Q: Which surface of the target, a GIY-YIG nuclease family protein from the Bacteroidota/Chlorobiota group, does this nanobody cover?
The target is MNSGTYQLYIHVKKDLKIKVGSLGVCFFPKGLYNYTGSAMKNLEQRIARHKSKVKKIHWHIDYLLTSKSTEIIKVRKYPSTERKECYYNQKMTRKKGAFIPVKGFGSSDCRECESHLVGIR
The starting binder is QVQLVESGGGLVQAGGSLRLSCAASGFTSEIINIYWYRQAPGKEREWVAAINLDDGDIRYADSVKGRFTISRDNAKNTVYLQMNSLKPEDTAVYYCNVITLTESLTILEYWGQGTQVTVSA

Computed backbone of the complex, before any changes:
């Protein structure tokens, strides 16, 4: 099955201050971040694109992942014919030490999540 | 007690080969990434090679592609850097660097003491 929800575990290696499209200049303290997304086809290709540093910017997450100071260190995949990104993202937001670095990050179509990028302290 | 011990350095003529080892012990958190870095006298430490243990992805700095190969022996908990077609500009102290992820999603970083590689003309 090449569809489902995925979570990217992202190491931000130093404090970053970068412009994220219309969200403006955002601050990302050094540490671990989790990004939750979904792909209803070509899931593996979507994940491979996220790992590439050379790509045309389309999504909020692209601004973060194309920085030389960030690296995807782990990927979890949840194969499904349904979009479950809000469910998995909400589980992450409830973890001890979770914080939201940027409101509205990757969640413009989701009313239940403040952000699909969650930092872990 | 966590330990990273590099070995295999030495003096070699240009065109020669060396195999560096990084022996890891005492780790209680999940090893995610293993890197080789090097630092030449009077220069900044630079990245050489990486292996991600989540997906097996292997990456090299442009300056060493085709000449260096990173590999792993899980049974010995050891990572290797095979260095072929060595050049004088490869002369440096080579460091093993390990990134782990704890169950509480904390990133921990470890460095070895380094091993000297000297390539004579």
């Amino acid at each position: 099955m090449n569809s489902g929800t995925y979570q990217l575990y992202i190491h931000v290696k130093k404090d970053l201050k970068i412009k994220v499209g219309s969200l403006g200049v955002c601050f990302f303290p050094k540490g671990l971040y989790n990004y939750t997304g979904s792909a209803m086809k070509n899931l593996e290709q979507r994940i491979a694109r996220h790992k590439s540093k050379v790509k045309k910017i389309h999504w909020h997450i692209d601004y973060l992942l194309t920085s030389k100071s960030t690296e995807i260190i782990k990927v979890r995949k949840y194969p499904s014919t349904e979009r479950k990104e809000c469910y998995y993202n909400q589980k992450m937001t409830r973890k001890k030490g979770a914080f939201i670095p940027v409101k509205g990050f990757g969640s413009s179509d989701c009313r239940e999540c403040e952000s699909h990028l969650v930092g872990i302290r | 007690q966590v330990q990273l011990v590099e070995s295999g350095g030495g003096l070699v003529q240009a065109g020669g080969s060396l195999r560096l080892s990084c022996a890891a012990s005492g780790f209680t958190s999940e090893i995610i990434n293993i890197y080789w870095y090097r630092q030449a006298p009077g220069k900044e430490r630079e990245w050489v090679a990486a292996i991600n243990l989540d997906d097996g992805d292997i990456r090299y700095a442009d300056s060493v592609k085709g000449r260096f190969t990173i590999s792993r022996d899980n049974a010995k908990n050891t990572v290797y850097l095979q260095m072929n077609s060595l050049k004088p500009e490869d002369t440096a102290v080579y460091y093993c660097n390990v990134i782990t992820l704890t169950e509480s999603l904390t990133i921990l970083e470890y460095w070895g003491q380094g091993t000297q590689v000297t390539v004579s003309a």

A: It covers mainly strands, where hydrophobic side chains lie among lysines and a glutamate, plus a neighbouring helix. Every structure and binding outcome here is computed, and none is measured. Numbering runs sequentially along each chain.

Q: Binder Asn52 in CDR2 hydrogen-bonds to the backbone of target Ile73, and Leu105 in CDR3 rests on target Tyr9, Leu32, Lys95 and Ile120. Do glycine in place of Asn52 and valine in place of Leu105 gain binding?

A: No, predicted binding falls sharply, and no reliable pose emerges. Glycine cannot make a side-chain hydrogen bond and valine has less reach, so either could be responsible.

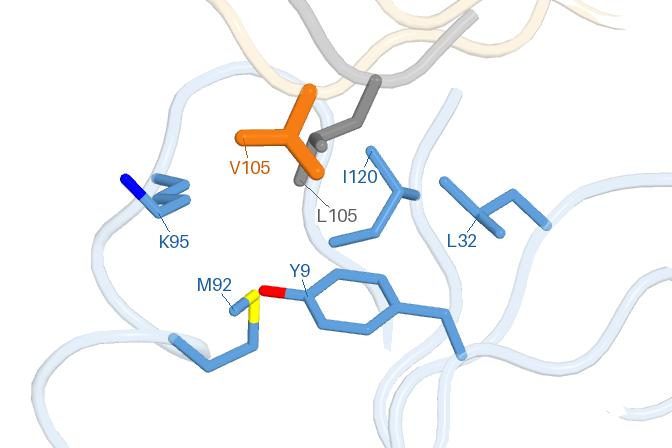
Valine in place of Leu105 near target Tyr9, Leu32, Met92, Lys95 and Ile120, with old side chains gray, new ones orange and target residues blue. The close-ups each come from a single predicted structure, whose polar contacts are dashed; the text goes by what most predictions agree on, which may be fewer bonds.

Q: Binder Asp55 forms a salt bridge with target Lys51. Does asparagine in its place, with tyrosine in place of Asn52, weaken the interaction?

A: Yes, greatly, in the prediction, and the binder's placement is uncertain. Losing the charge or crowding the strand with a ring might explain it.

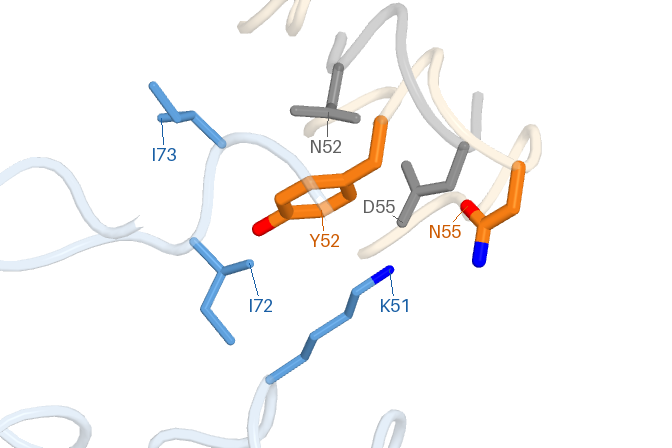
Tyrosine in place of Asn52 and asparagine in place of Asp55, near target Lys51, Ile72 and Ile73.

Q: Binder Asp54 lies against target Lys74 and hydrogen-bonds to the Val75 backbone. Is leucine in its place, with isoleucine in place of Leu105, likely to strengthen binding?

A: No, it probably weakens it greatly, and the prediction settles on no pose. Leucine cannot keep that hydrogen bond, and isoleucine branches differently, but their effects are not separated.

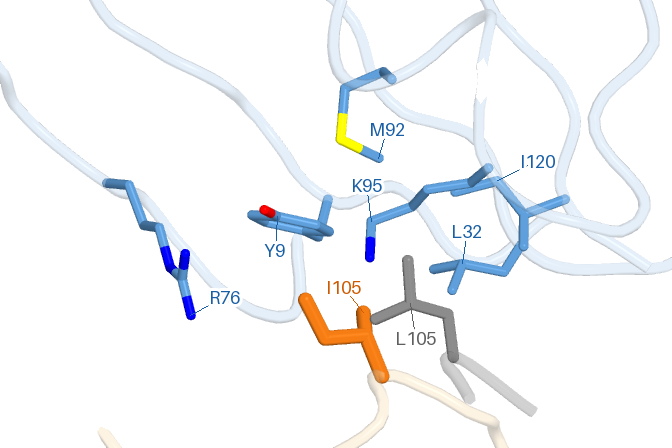
Isoleucine in place of Leu105, near target Tyr9, Leu32, Arg76, Met92, Lys95 and Ile120.

Q: Would ordering glutamate in place of Asp54, by itself, give me a better binder?

A: No, a worse one is predicted. Glu54 only grazes target Ile73 and Lys74 and loses the backbone bond, although binder Glu109 gains a salt bridge with target Lys30. The longer side chain seems to fit poorly in this setting.

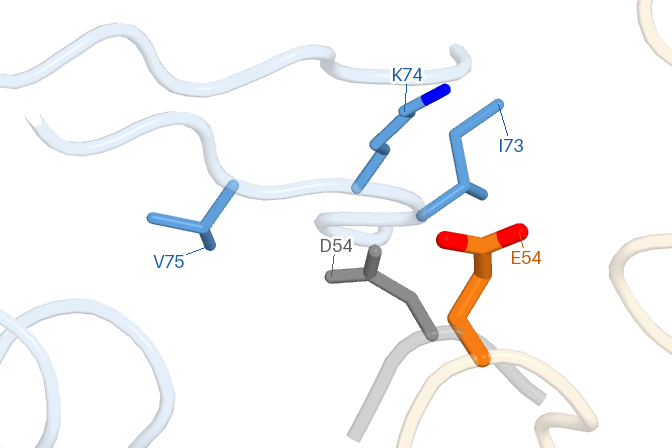
Glutamate in place of Asp54, near target Ile73, Lys74 and Val75.

Q: Binder Tyr35 in CDR1 touches and hydrogen-bonds to target Glu71, which also forms a salt bridge with binder Arg59. Will tryptophan in place of Tyr35 and proline in place of Arg59 bind worse?

A: Yes, far worse by prediction, with no dependable pose. Both the hydroxyl and the charge that pair with Glu71 are gone, and proline may also distort the binder's strand.

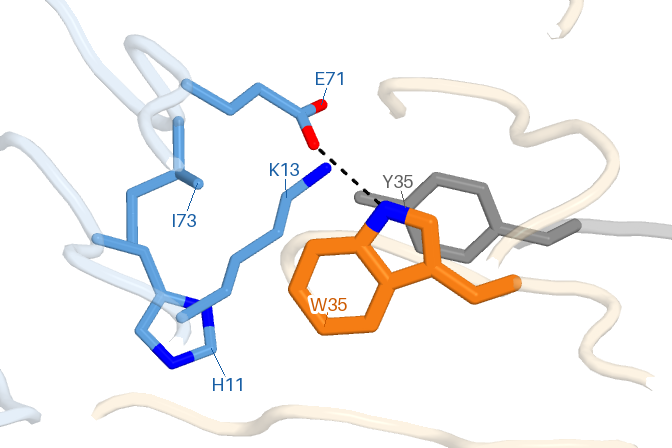
Tryptophan in place of Tyr35, near target His11, Lys13, Glu71 and Ile73.

Q: Where do glutamine in place of Asn52 and glycine in place of Asp55, the partners of target Ile73 and Lys51, land relative to the parent sequence, the best so far?

A: Far below it in predicted binding, again without a trustworthy pose. Glycine cannot form the salt bridge, and glutamine may overshoot the backbone.

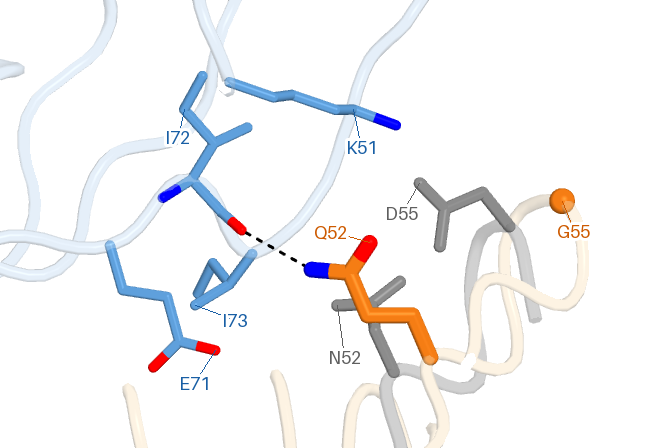
Glutamine in place of Asn52 and glycine in place of Asp55, near target Lys51, Glu71, Ile72 and Ile73.

Q: Binder Asp57 in CDR2 has no steady contact with the target. Does leucine in its place count as a gain-of-binding variant?

A: Yes, it gains predicted binding and becomes the parent sequence. Leu57 makes no steady contact either, though binder Leu105 now also reaches target Met92. The contacts do not really explain the gain, which may be indirect.

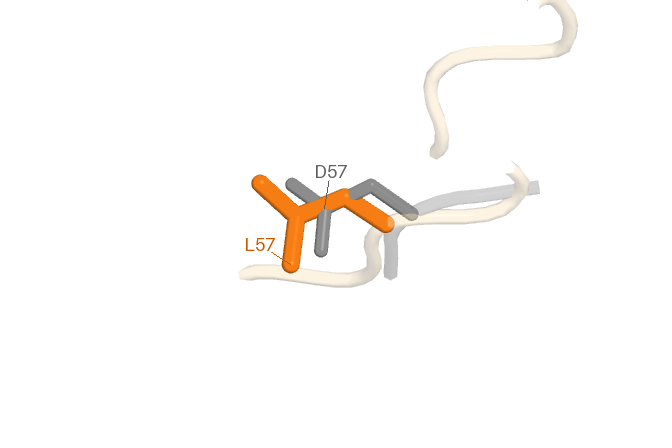
Leucine in place of Asp57, with no target residue close enough to draw.

Q: Binder Tyr35 still bonds to target Glu71, and Leu105 sits on its largely hydrophobic patch. Do glutamine in place of Tyr35 and threonine in place of Leu105 weaken the interaction?

A: Yes, the modelled interaction is much weaker. Gln35 hydrogen-bonds to target His11 and Thr105 to target Lys95, while binder Leu101 leaves target Leu32 and binder Ile107 leaves His11. The new polar contacts apparently cannot repay the lost packing.

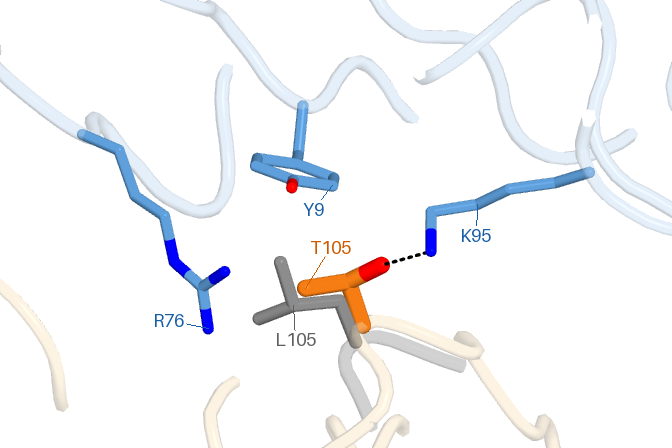
Threonine in place of Leu105 near target Tyr9, Arg76 and Lys95, with the old binder laid onto the new pose.

Q: Binder Ser104 in CDR3 only brushes target Ile120. Is glutamate in its place, with tryptophan in place of Tyr35, likely to strengthen binding?

A: No, it probably weakens it greatly. Trp35 lies against target Lys13 and Glu71 without the hydrogen bond, and Glu104 still hardly meets Ile120. The bulkier ring is the likelier cause, though it is not isolated.

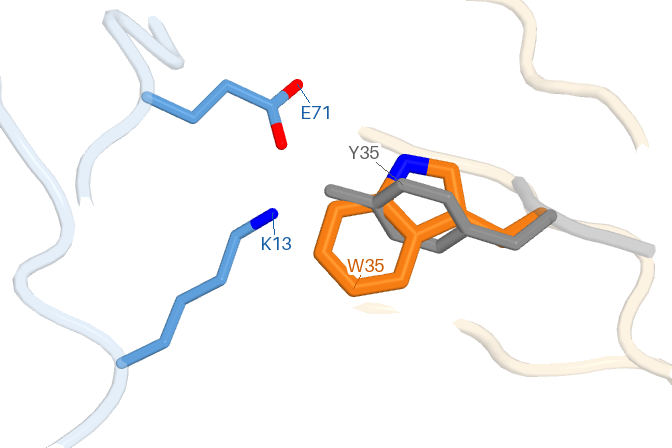
Tryptophan in place of Tyr35, near target Lys13 and Glu71.

Q: Binder Ile107 in CDR3 nestles against target His11, Leu32 and Ile73. Would ordering leucine in its place give me a better binder?

A: No, the prediction is an equivalent one, so the parent sequence stays. Leu107 keeps His11 and Leu32 but not Ile73. Binder Leu101 and Leu105 also lose some packing, evidently at little cost.

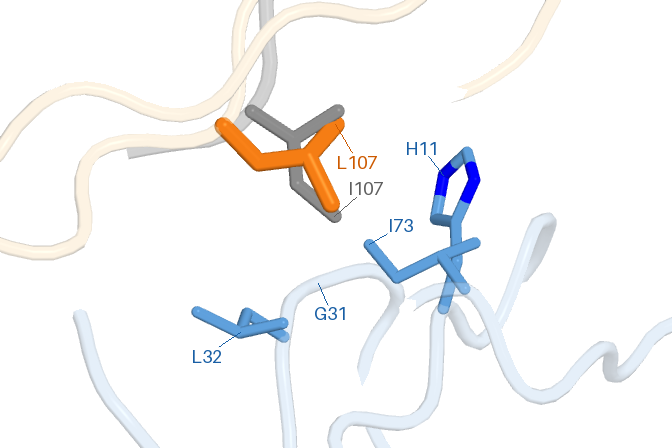
Leucine in place of Ile107, near target His11, Gly31, Leu32 and Ile73.

Q: Is the variant with valine in place of Ile107 and isoleucine in place of Asp55, the partner of target Lys51, going to bind worse?

A: Yes, worse in the prediction. Ile55 contacts target Lys51, Ile72, Lys74 and Val75, and Val107 keeps His11 and Leu32. Salt bridges form elsewhere, but the one to Lys51 goes, as do hydrogen bonds to target Glu71 and Val75. Those losses may outweigh the added packing.

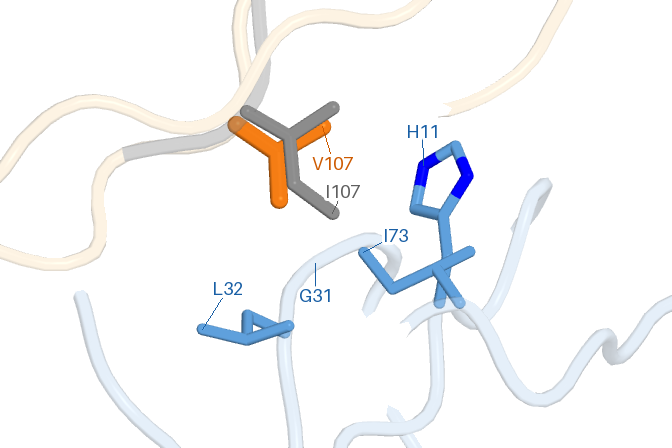
Valine in place of Ile107, near target His11, Gly31, Leu32 and Ile73.

Q: Where does aspartate in place of Ser104, at the fringe of target Ile120, land relative to the parent sequence?

A: On par in predicted binding, and it is not kept. Asp104 scarcely touches Ile120 either. Tolerance of an acid here adds to the suspicion that tryptophan caused the drop seen with Glu104.

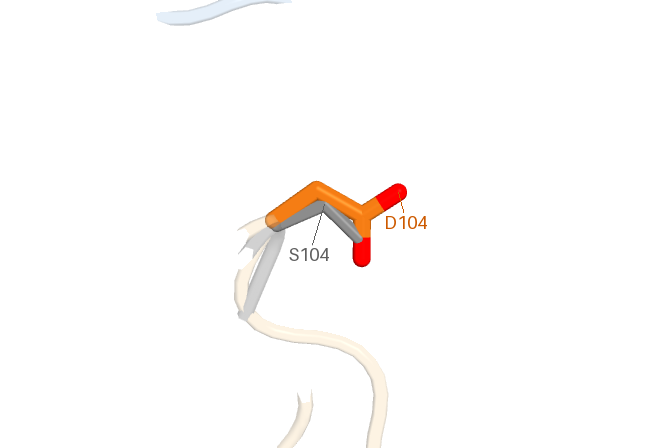
Aspartate in place of Ser104, with no target residue close enough to draw.

Q: Binder Leu101 and Leu105 both lean on target Leu32. Should asparagine in place of Leu101 with glycine in place of Leu105 be considered a gain-of-binding variant?

A: No, it loses much of its predicted binding and has no convincing pose. Together the mutations probably strip too much hydrophobic surface from CDR3.

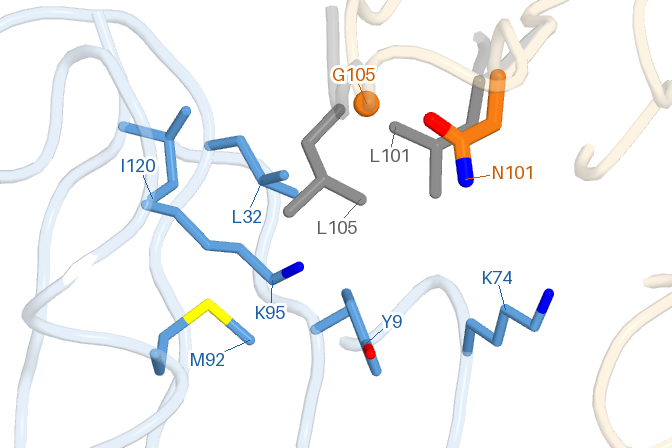
Glycine in place of Leu105 and asparagine in place of Leu101, laid onto the earlier pose near target Tyr9, Leu32, Lys74, Met92, Lys95 and Ile120.

Q: Binder Asn33 in CDR1 hydrogen-bonds to target Glu71. Does isoleucine in its place, with leucine in place of Ile107, weaken the interaction?

A: No, the modelled interaction tightens, and both mutations join the parent sequence. Ile33 lies across target Glu71 and Ile73, while Leu107 holds His11 and Leu32. Binder Tyr35 moves its hydrogen bond from Glu71 to His11, and binder Asn52 loses its bond to Ile73. Leu107 alone is neutral, which points to Ile33, probably because it covers nonpolar surface on the strand.

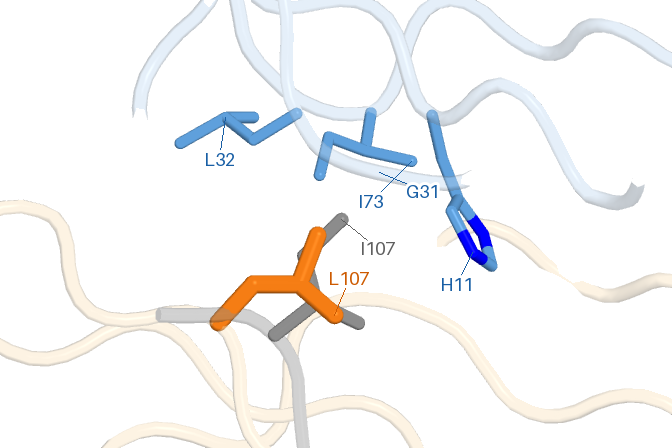
Leucine in place of Ile107, near target His11, Gly31, Leu32 and Ile73.

Q: Binder Ile32 touches target Ile73, and binder Asp54 now just rests on target Lys74. Are alanine in place of Ile32 and glutamate in place of Asp54 likely to strengthen binding?

A: Yes, likely, and both are carried forward. Ala32 still touches Ile73, and Glu54 keeps Lys74 while restoring the bond to the Val75 backbone. Binder Arg59 bonds to the target Lys51 backbone, and binder Leu101 meets target Leu32 and Lys74. Glu54 alone fares worse in the starting binder, so its fit seems to depend on its surroundings, perhaps on room left by alanine.

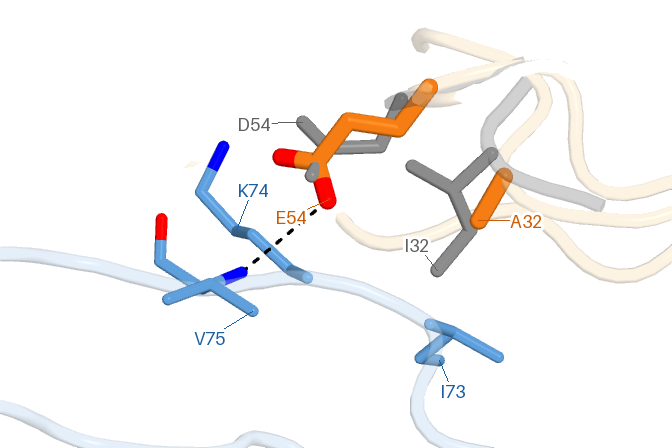
Glutamate in place of Asp54 and alanine in place of Ile32, near target Ile73, Lys74 and Val75.

Q: Binder Asp55 still pairs with target Lys51, and Leu107 covers target His11 and Leu32. Would ordering isoleucine in place of Asp55 and valine in place of Leu107 give me a better binder?

A: No, a worse one is expected. Ile55 touches Lys51 and Ile72 without a salt bridge, and Val107 keeps its neighbours, but binder Tyr35 loses hold of His11. The missing charge is a plausible cause, though valine may share the blame.

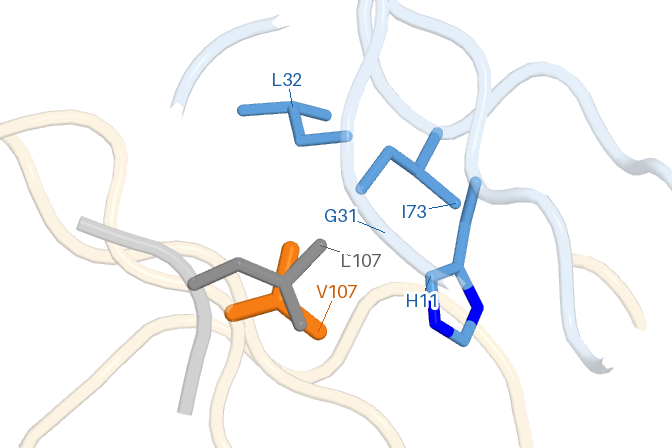
Valine in place of Leu107, near target His11, Gly31, Leu32 and Ile73.

Q: Which design is best overall?

A: The one carrying Ala32, Ile33, Glu54, Leu57 and Leu107, which is predicted to bind far better than the start, with a confidently modelled interface.
Its sequence is QVQLVESGGGLVQAGGSLRLSCAASGFTSEIAIIYWYRQAPGKEREWVAAINLEDGLIRYADSVKGRFTISRDNAKNTVYLQMNSLKPEDTAVYYCNVITLTESLTLLEYWGQGTQVTVSA

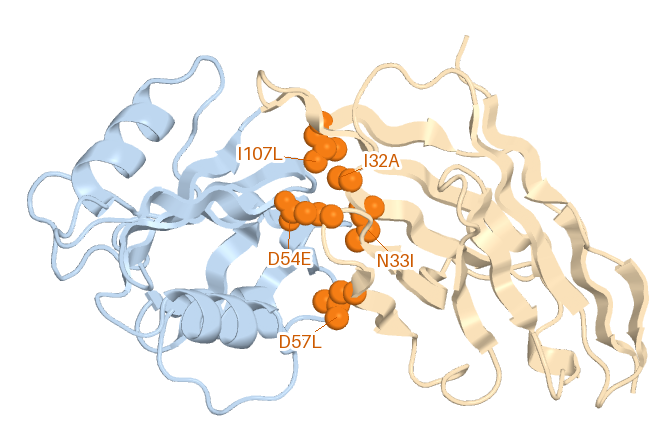
The whole final complex, target pale blue and binder pale orange, with side chains that differ from the start as orange spheres.

Q: What does this target want from a binder?

A: The predictions favor hydrophobic cover on the strands, ringed by polar partners. In CDR3, that means Leu101 and leucine or isoleucine at 107 over target Leu32, and Leu105 against target Tyr9, Met92, Lys95 and Ile120. In CDR1, they favor Ile33 over target Glu71 and Ile73, with Tyr35 reaching target His11.

In and around CDR2, they favor Asn52 at the target backbone, Asp55 for target Lys51 and Arg59 for target Glu71. Glu54 suits target Lys74 and Val75 in the design with Ala32 and Ile33. Leu57 helps without steady contact, and binder position 104 tolerates aspartate.

The predictions disfavor variants that replace binder Tyr35, Asn52 or Leu105, or remove the charge of Asp55. All of those changes come paired with another mutation, so the blame on any single one remains an inference.